Q: The site on the Escherichia coli uncharacterized protein YhhL features an aspartate in a loop, with prolines and lysines nearby. How does this antibody Fv meet it?

Target: MLINIGRLLMLCVWGFLILNLVHPFPRPLNIFVNVALIFTVLMHGMQLALLKSTLPKDGPQMTTAEKVRIFLFGVFELLAWQKKFKVKK

Starting Fv: VH: EVQLVQSGAEVKKPGSSVKVSCKASGGTSNNYSISWVRQAPGQGLEWMGVIVPTDGKTDYAQKFQGRVTITADESTSTAYMELSSLRSEDTAVYYCARREYLPDGSVEHYWGQGTLVTVSS VL: NFMLTQPHSVSESPGKTVTISCTRSSGSIGDVFVQWYQQRPGSAPTTVIYRDDERQSGVPDRFSGSIDSSSNSASLTISGLKTEDEADYYCQSRDSRDDPPVFGGGTKLTVL

Computed backbone of the complex, before any changes:
Amino acid sequence: MLINIGRLLMLCVWGFLILNLVHPFPRPLNIFVNVALIFTVLMHGMQLALLKSTLPKDGPQMTTAEKVRIFLFGVFELLAWQKKFKVKK
Amino acid sequence: EVQLVQSGAEVKKPGSSVKVSCKASGGTSNNYSISWVRQAPGQGLEWMGVIVPTDGKTDYAQKFQGRVTITADESTSTAYMELSSLRSEDTAVYYCARREYLPDGSVEHYWGQGTLVTVSS
Amino acid sequence: NFMLTQPHSVSESPGKTVTISCTRSSGSIGDVFVQWYQQRPGSAPTTVIYRDDERQSGVPDRFSGSIDSSSNSASLTISGLKTEDEADYYCQSRDSRDDPPVFGGGTKLTVL
């Protein structure tokens, strides 16, 4: 339930960020939104890379679909994946 | 249901090597690992190493580093463990174990029947 | 590095309940997962408990696993003890994702 609310929130965030790319907001707002987009991509990419580097060699492997979802939804999808496979207590 | 069938018992001379096979049947997951564990007569279990066959990653116990090589052939669903420079203290039953990660997050764990390797002069 | 200490042997009568302990020497047992294996005489091991308290497929409900953080130990509990439960039992855990697994020394269960 709570994780699904976070997923919906991230979809709204992505929609807002992408809208500024397609139809830029007035200055200085468009600059702040573009910086936020860059930061979001970097944070979610870093979260995915960190999760991949911390998995045991013989642990569960992520599918391509799982990797894409973790990139898109960030910590919310990371927590869901970790809970499903019980990677951490 | 996964079933693991290992190769037959072997008698070896000191200094030689042995290669034990472990063939899986009935496996439904591509998300699995194969571990090798040995048990000397009257003793407990001792972990030797692991392979993830889909990417070929291996990890070995420090005690066996340099003497053990674990490989896998996905086309035949068979894993191999080769132990070189055999000594009398390597006399043991060698087991393979398969751990499958199912899509729902559950884990299934299967063991082979064991392979006795006797090292004597 | 850590050790898992089990009693060398335990015994109990059929129909009773037995508990096999597995005490961790250093670090918190609550931060790691514990597996339990059963090995009947002359046979390969089988996994009975995975990730502290999850029974493997085909394992009777009378087998249960638990963690006691206050004593820093894991326990395997077998209720309604049967003669076929006579076996060696091993606990197993690992410290981190890249560390090798550690086995306990094993406990011989005798059903009298």

A: That aspartate, Asp58, forms salt bridges with H:Arg99 and L:Arg94. H: and L: mark the binder's heavy and light chains, unprefixed residues are the target's, and numbering is sequential along each chain. H:Tyr101 lies against Gly59 and Pro60, while the light chain meets Thr54 to Pro56 and the tail lysines Lys86 and Lys89. All structures here are computed, so every effect on binding is a prediction, not a measurement.

Q: Does L:G30D/L:D31N/L:F33Y/L:D52Y improve binding, or is it a liability?

A: It's a predicted liability, so the starting design remains the current lead. L:Tyr52 cannot keep the aspartate's salt bridge to Lys89, and the first light-chain loop turns its contacts toward Lys88. L:Tyr33 adds a hydrogen bond to the Lys86 backbone, but the lost charge pair may outweigh it.

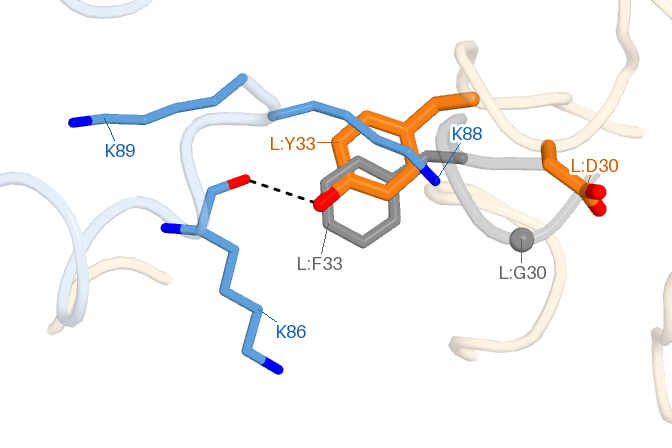
L:F33Y and L:G30D near Lys86, Lys88 and Lys89, with old side chains gray, new ones orange and target residues blue. Throughout, dashed lines are the polar contacts of just the one model drawn; some don't hold up in repeat predictions, and the text doesn't count them.

Q: Is H:D104Y/H:G105Y/L:V32Q/L:R97H harmful or helpful to the complex?

A: Very harmful, by prediction. Beforehand, L:Arg97 lies along Thr54 to Pro56, L:Val32 bonds to Lys89 through its backbone, and H:Asp104 and H:Gly105 graze Lys84. The mutant cannot be placed reliably, so crowding by the two tyrosines is only a guess.

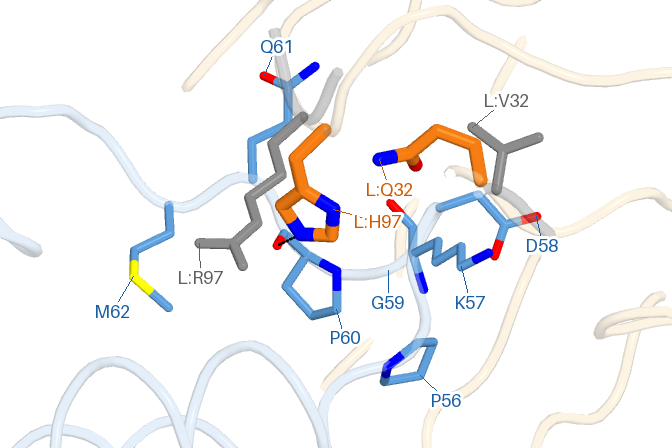
L:R97H and L:V32Q with Pro56 through Met62, the old binder laid onto the new pose.

Q: Would H:N30S/H:N31R/L:F33Y/L:R97S strengthen the binder's grip?

A: No, predicted binding stays roughly where it is. H:Arg31 keeps the asparagine's contacts with Pro60 and Gln61, reaches Phe85 and pairs with Glu66. However, L:Ser97 gives up Thr54 and Leu55, and L:Asp52 loses its bridge to Lys89, so gains and losses may cancel.

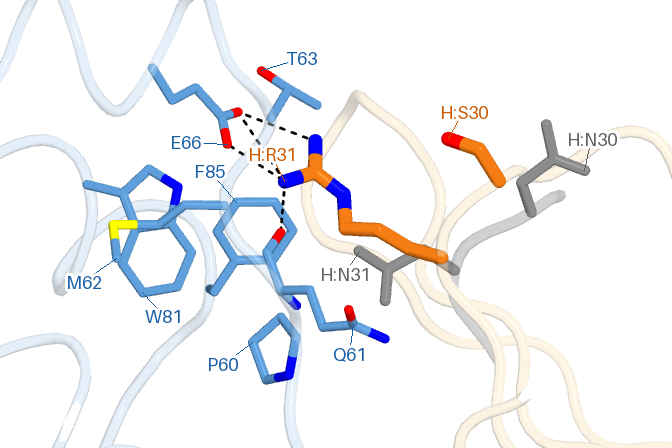
H:N31R and H:N30S near Pro60, Gln61, Glu66 and Phe85.

Q: Good or bad for binding: H:P103D/L:F33Y?

A: Neither, as modelled. H:Asp103 bonds to Lys84 through its backbone, just as the proline does. The hydroxyl-bearing L:Tyr33 gains a bond to the Lys86 backbone, while H:Thr54 loses one to Gln61.

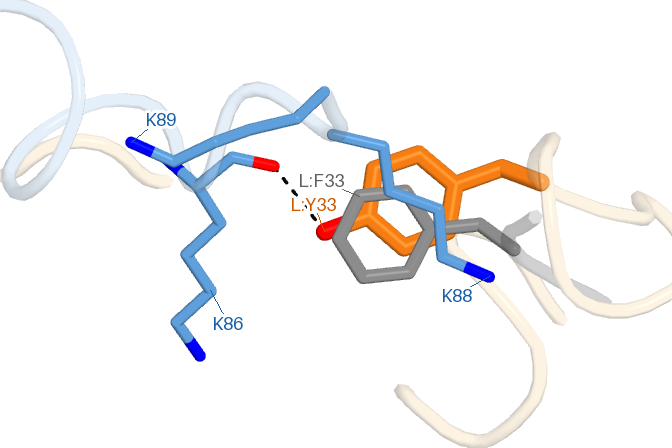
L:F33Y beside Lys86, Lys88 and Lys89.

Q: Does H:N31Q/H:V52Q/H:G105W/L:G30W make the binder stick better?

A: No, predicted binding is far worse. In the current lead, H:Asn31 holds Pro60 and Gln61 and H:Val52 touches Asp58, but the mutant has no dependable bound arrangement to compare. Replacing two glycines with tryptophans may demand more room than these loops have.

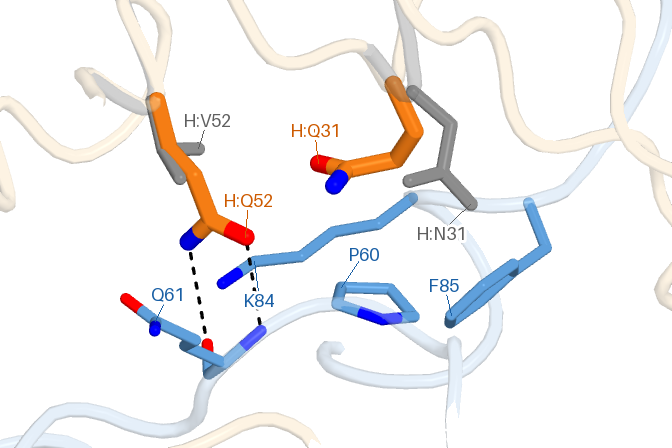
H:N31Q and H:V52Q with Pro60, Gln61, Lys84 and Phe85, the old binder superimposed on the new pose.

Q: How would L:V32Y/L:F33Y change engagement with the target?

A: It slightly weakens modelled engagement. The backbone bond from L:Val32 to Lys89 disappears, and L:Tyr32 only brushes Lys88. L:Tyr33 bonds to the Lys86 backbone, and L:Asp52 switches from Lys89 to Lys88, perhaps a less favorable fit for the tail.

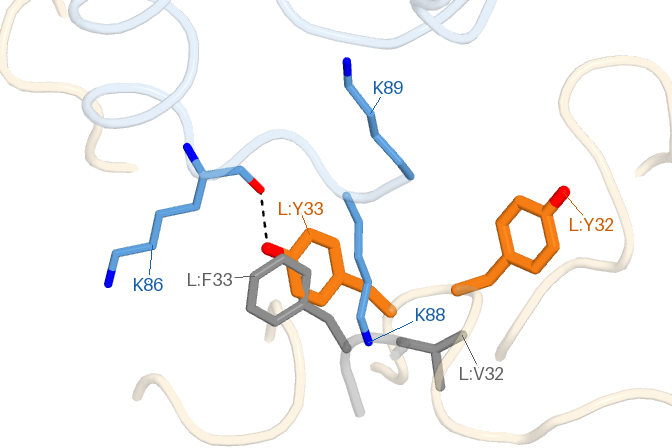
L:F33Y and L:V32Y beside Lys86, Lys88 and Lys89.

Q: Does H:N31R/H:P103D/L:F33Y/L:R97P improve binding, or is it a liability?

A: It slightly improves predicted binding, and all four mutations enter the current lead. The long, positive H:Arg31 adds Phe85 packing and a Glu66 salt bridge, despite sitting near Lys84. H:Asp103 keeps its backbone bond, L:Tyr33 bonds to the Lys86 backbone, and L:Pro97 retains only Pro56. The arginine looks useful, but it also appears in a neutral mutant, so credit belongs to the combination.

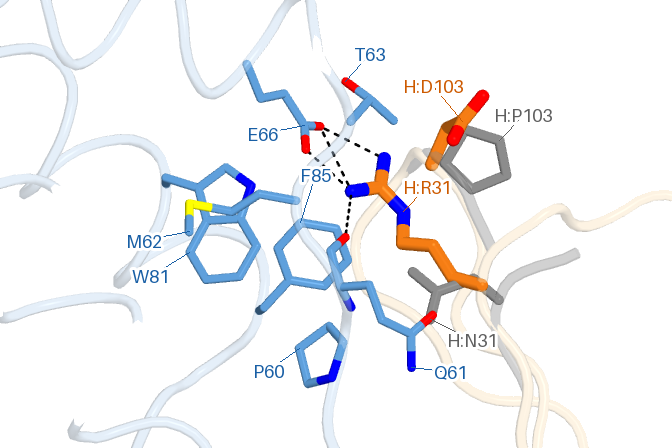
H:N31R and H:P103D with Pro60, Gln61, Glu66 and Phe85.

Q: Is H:K57S/L:D98L harmful or helpful to the complex?

A: Helpful, by prediction, and both mutations join the current lead. H:Lys57 has no steady partner, whereas H:Ser57 rests against the target's Lys57, as H:Val50 and H:Val52 now do. L:Leu98 packs along Thr54, Leu55 and Pro56, where the aspartate makes little contact. Removing a positive charge near a lysine and adding nonpolar surface could both contribute.

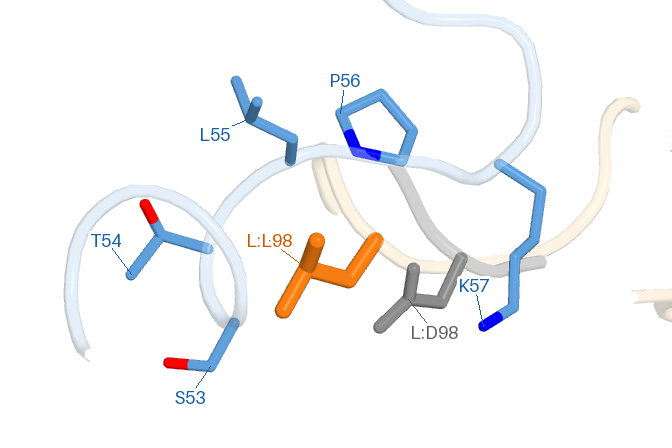
L:D98L beside target residues Ser53 through Lys57.

Q: Would H:S33T/H:I34T/H:S57K/H:D103P strengthen the grip?

A: No, it weakens the predicted grip. The restored H:Lys57 sits near the like-charged Lys52, and packing around the target's Lys57 loosens, although H:Asp59 gains a salt bridge there. H:Thr33 and H:Pro103 preserve existing contacts, and H:Thr34 makes no steady one. Repulsion is a plausible cause, but it isn't isolated.

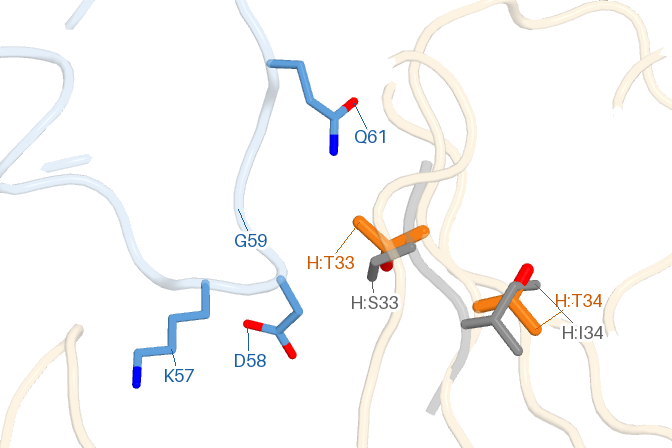
H:S33T and H:I34T near the target's Lys57, Asp58, Gly59 and Gln61.

Q: Good or bad for binding: H:R99I/H:L102P/L:G30E/L:V32Y?

A: Good, by a slight predicted margin, and this mutant becomes the current lead. H:Ile99 and H:Pro102 only skim the target, like the residues they replace. L:Tyr32 keeps the backbone bond to Lys89, while L:Glu30 loses the glycine's. A more negative binder may suit this lysine-rich site, but the contacts don't clearly explain the gain.

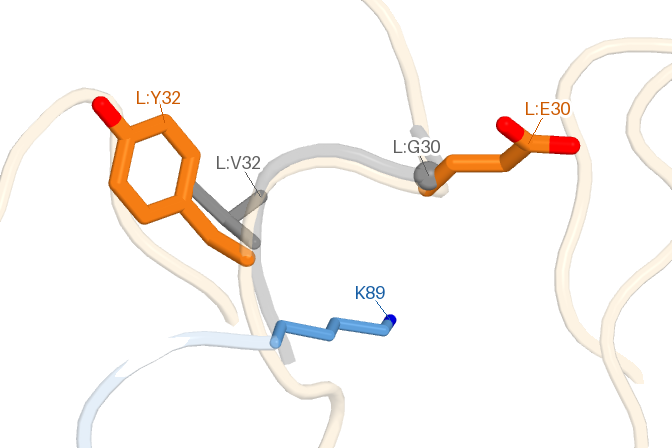
L:V32Y and L:G30E beside Lys89.

Q: Does H:D103P/L:E30G make the binder stick better?

A: No, computed binding is worse. The contacts don't account for it: H:Pro103 keeps the Lys84 bond and removes a like charge near Glu66, and L:Gly30 regains a backbone bond to Lys89. Losing two acids may reduce longer-range attraction to the lysines.

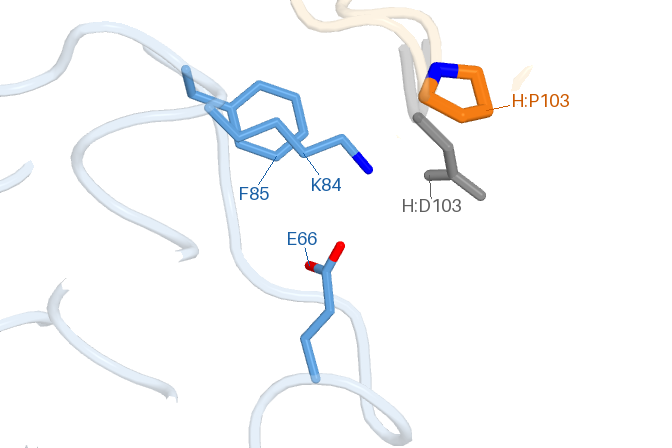
H:D103P with Glu66, Lys84 and Phe85.

Q: How would H:S33T/H:I99L/H:Y101F/L:Y32G change engagement?

A: It leaves predicted engagement about unchanged. H:Phe101 loses the hydrogen bond to the Asp58 backbone but still covers Gly59 and Pro60, suggesting the ring matters more than the hydroxyl. H:Thr33 leans on Asp58, which H:Leu99 hardly reaches. L:Gly32 keeps the Lys89 bond, which needs no side chain.

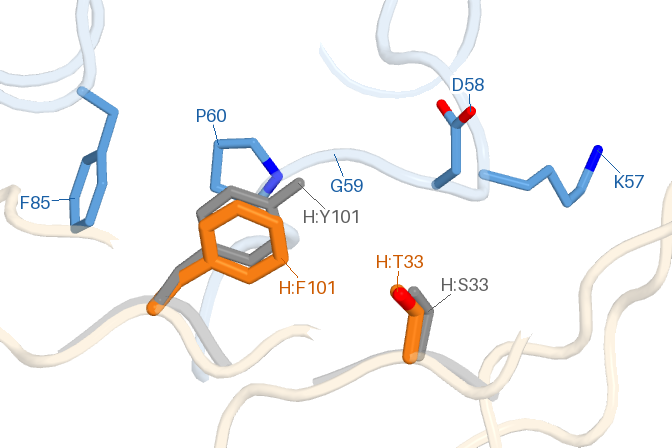
H:Y101F and H:S33T near Asp58, Gly59, Pro60 and Phe85.

Q: Does H:R31V/H:G105Y improve binding, or is it a liability?

A: It's a large predicted liability, with no trustworthy pose. A short, neutral valine cannot reproduce the bridge from H:Arg31 to Glu66, and tyrosine adds bulk where H:Gly105 grazes Lys84 and Phe85. Either could be responsible, though the other mutants with an aromatic in place of H:Gly105 fare similarly.

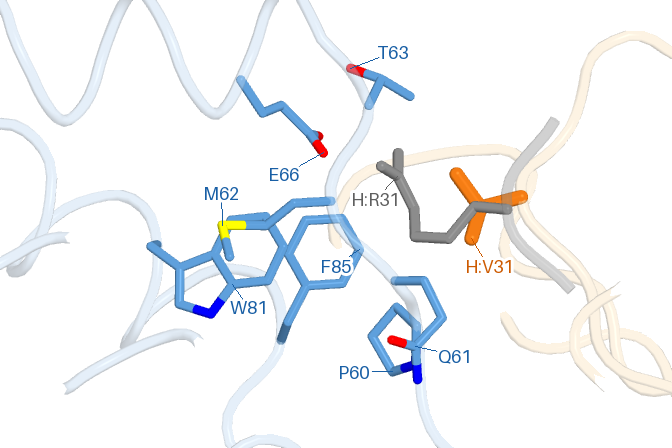
H:R31V near Pro60, Gln61, Glu66 and Phe85.

Q: Is H:N30Q/H:V50H/H:Y101K/L:Y32Q harmful or helpful to the complex?

A: Very harmful, as modelled. H:Lys101 touches Pro60 and Phe85 but abandons Asp58 and Gly59, and L:Gln32 loses the Lys89 bond. H:His50 adds a bond to the backbone of the target's Lys57, yet H:Val52 and H:Ser57 let go of that residue. H:Gln30 has no steady contact. The lost ring and extra bulk beside the target loop are both suspects.

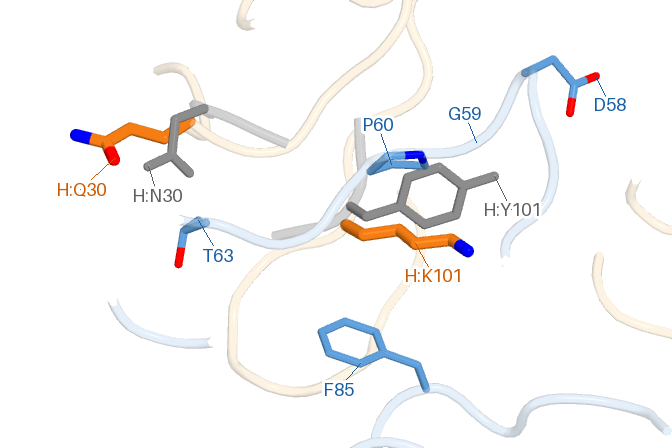
H:Y101K and H:N30Q with Asp58, Gly59, Pro60 and Phe85.

Q: Would H:P102D/H:S106T strengthen the grip?

A: No, expected binding stays about level. H:Asp102, like the proline, only skims Phe85, and neither H:Ser106 nor H:Thr106 steadily meets the target. Both positions seem peripheral.

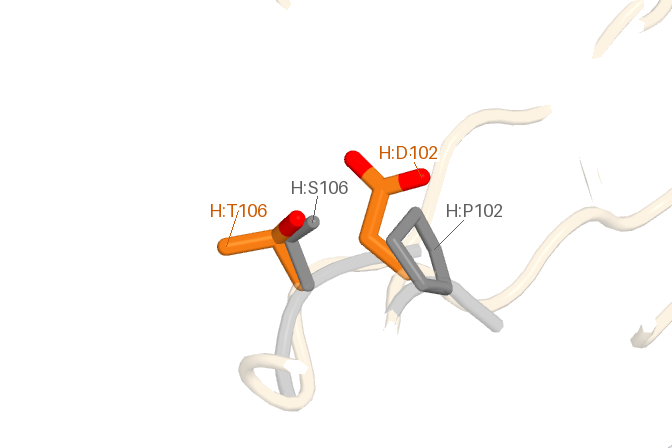
H:P102D and H:S106T, with no target residue close enough to draw.

Q: Good or bad for binding: H:N30S/H:P102D/H:S106T/L:P97S?

A: Neither good nor bad, by prediction. L:Ser97 keeps the Pro56 contact and adds a bond to the Thr54 backbone, while H:Tyr101 loses its packing against Asp58. The three mutated heavy-chain residues make little or no contact.

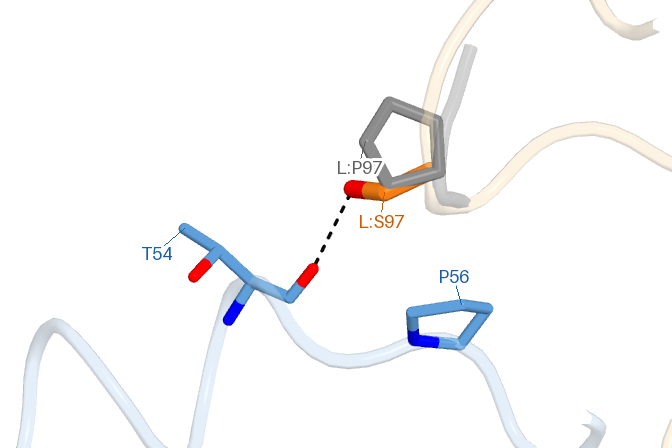
L:P97S beside Thr54 and Pro56.

Q: Does H:D104W/L:I29Q/L:Y32E/L:E54W make the binder stick better?

A: No, it makes predicted binding worse. L:Trp54 lies against Lys86 but forfeits the glutamate's salt bridge, probably a poor trade. H:Trp104 still only grazes Lys84. L:Gln29 gains a backbone bond to Lys89 and L:Glu32 keeps one, apparently too little to compensate.

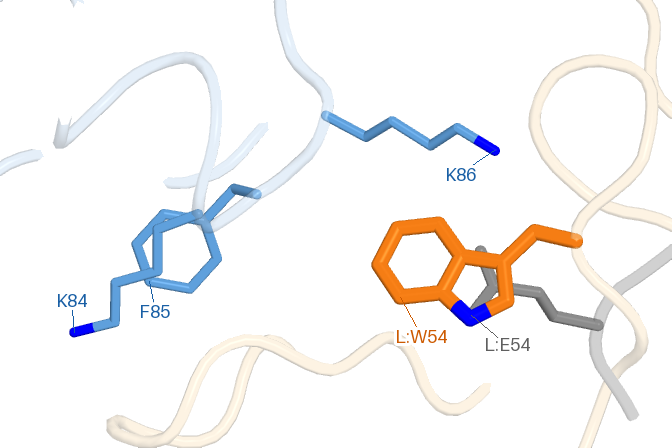
L:E54W near Lys84, Phe85 and Lys86.

Q: How would L:S96N/L:D99S change engagement?

A: It leaves computed engagement essentially unchanged. Neither position has a steady target contact before or after, and nearby L:Pro97 slips off Pro56 at no evident cost.

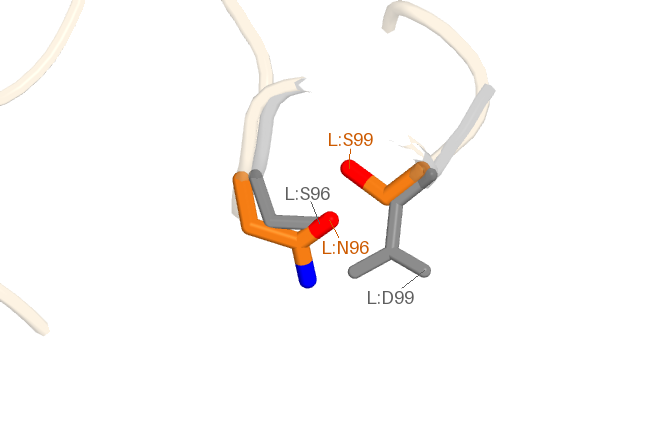
L:S96N and L:D99S, with no target residue near enough to show.

Q: Which design ranks best overall?

A: The one carrying H:N31R/H:K57S/H:R99I/H:L102P/H:P103D and L:G30E/L:V32Y/L:F33Y/L:R97P/L:D98L. Its predicted binding is far better than the starting design's, with moderate confidence in the modelled interface.

Final Fv: VH: EVQLVQSGAEVKKPGSSVKVSCKASGGTSNRYSISWVRQAPGQGLEWMGVIVPTDGSTDYAQKFQGRVTITADESTSTAYMELSSLRSEDTAVYYCARIEYPDDGSVEHYWGQGTLVTVSS VL: NFMLTQPHSVSESPGKTVTISCTRSSGSIEDYYVQWYQQRPGSAPTTVIYRDDERQSGVPDRFSGSIDSSSNSASLTISGLKTEDEADYYCQSRDSPLDPPVFGGGTKLTVL

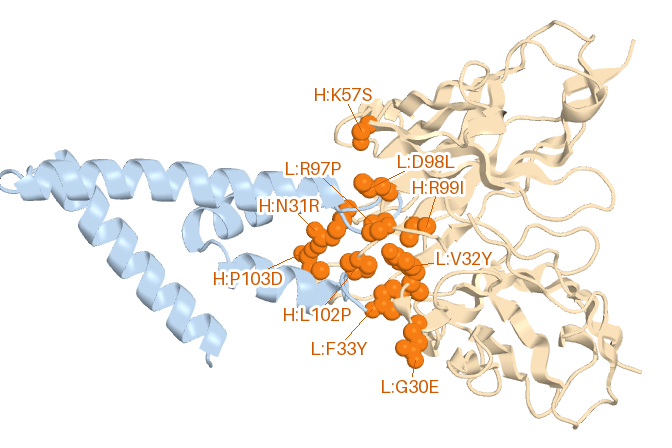
The whole final complex, target pale blue and binder pale orange, with side chains that differ from the start as orange spheres.

Q: What does this target want from a binder?

A: The predictions favor holding both the Asp58 loop and the lysine-rich tail. At the loop, that means an aromatic ring like H:Tyr101 over Gly59 and Pro60, L:Arg94 paired with Asp58, and the long, positive H:Arg31 reaching past Gln61 to Glu66. Compact H:Val50, H:Val52 and H:Ser57 accommodate the target's Lys57, and nonpolar L:Leu98 suits the stretch around Leu55.

At the tail, they favor the acids L:Asp52 and L:Glu54 opposite Lys89 and Lys86, with aromatic L:Tyr33 against both lysines. Keeping H:Asp103 and L:Glu30 together is also favored, though direct contacts don't show why.

They disfavor mutants that put large aromatics in place of H:Gly105, trade the salt-bridging acids for aromatics, or place lysine at heavy-chain position 57 or 101. Every mutant changes several residues at once, so these preferences for single positions remain inferences.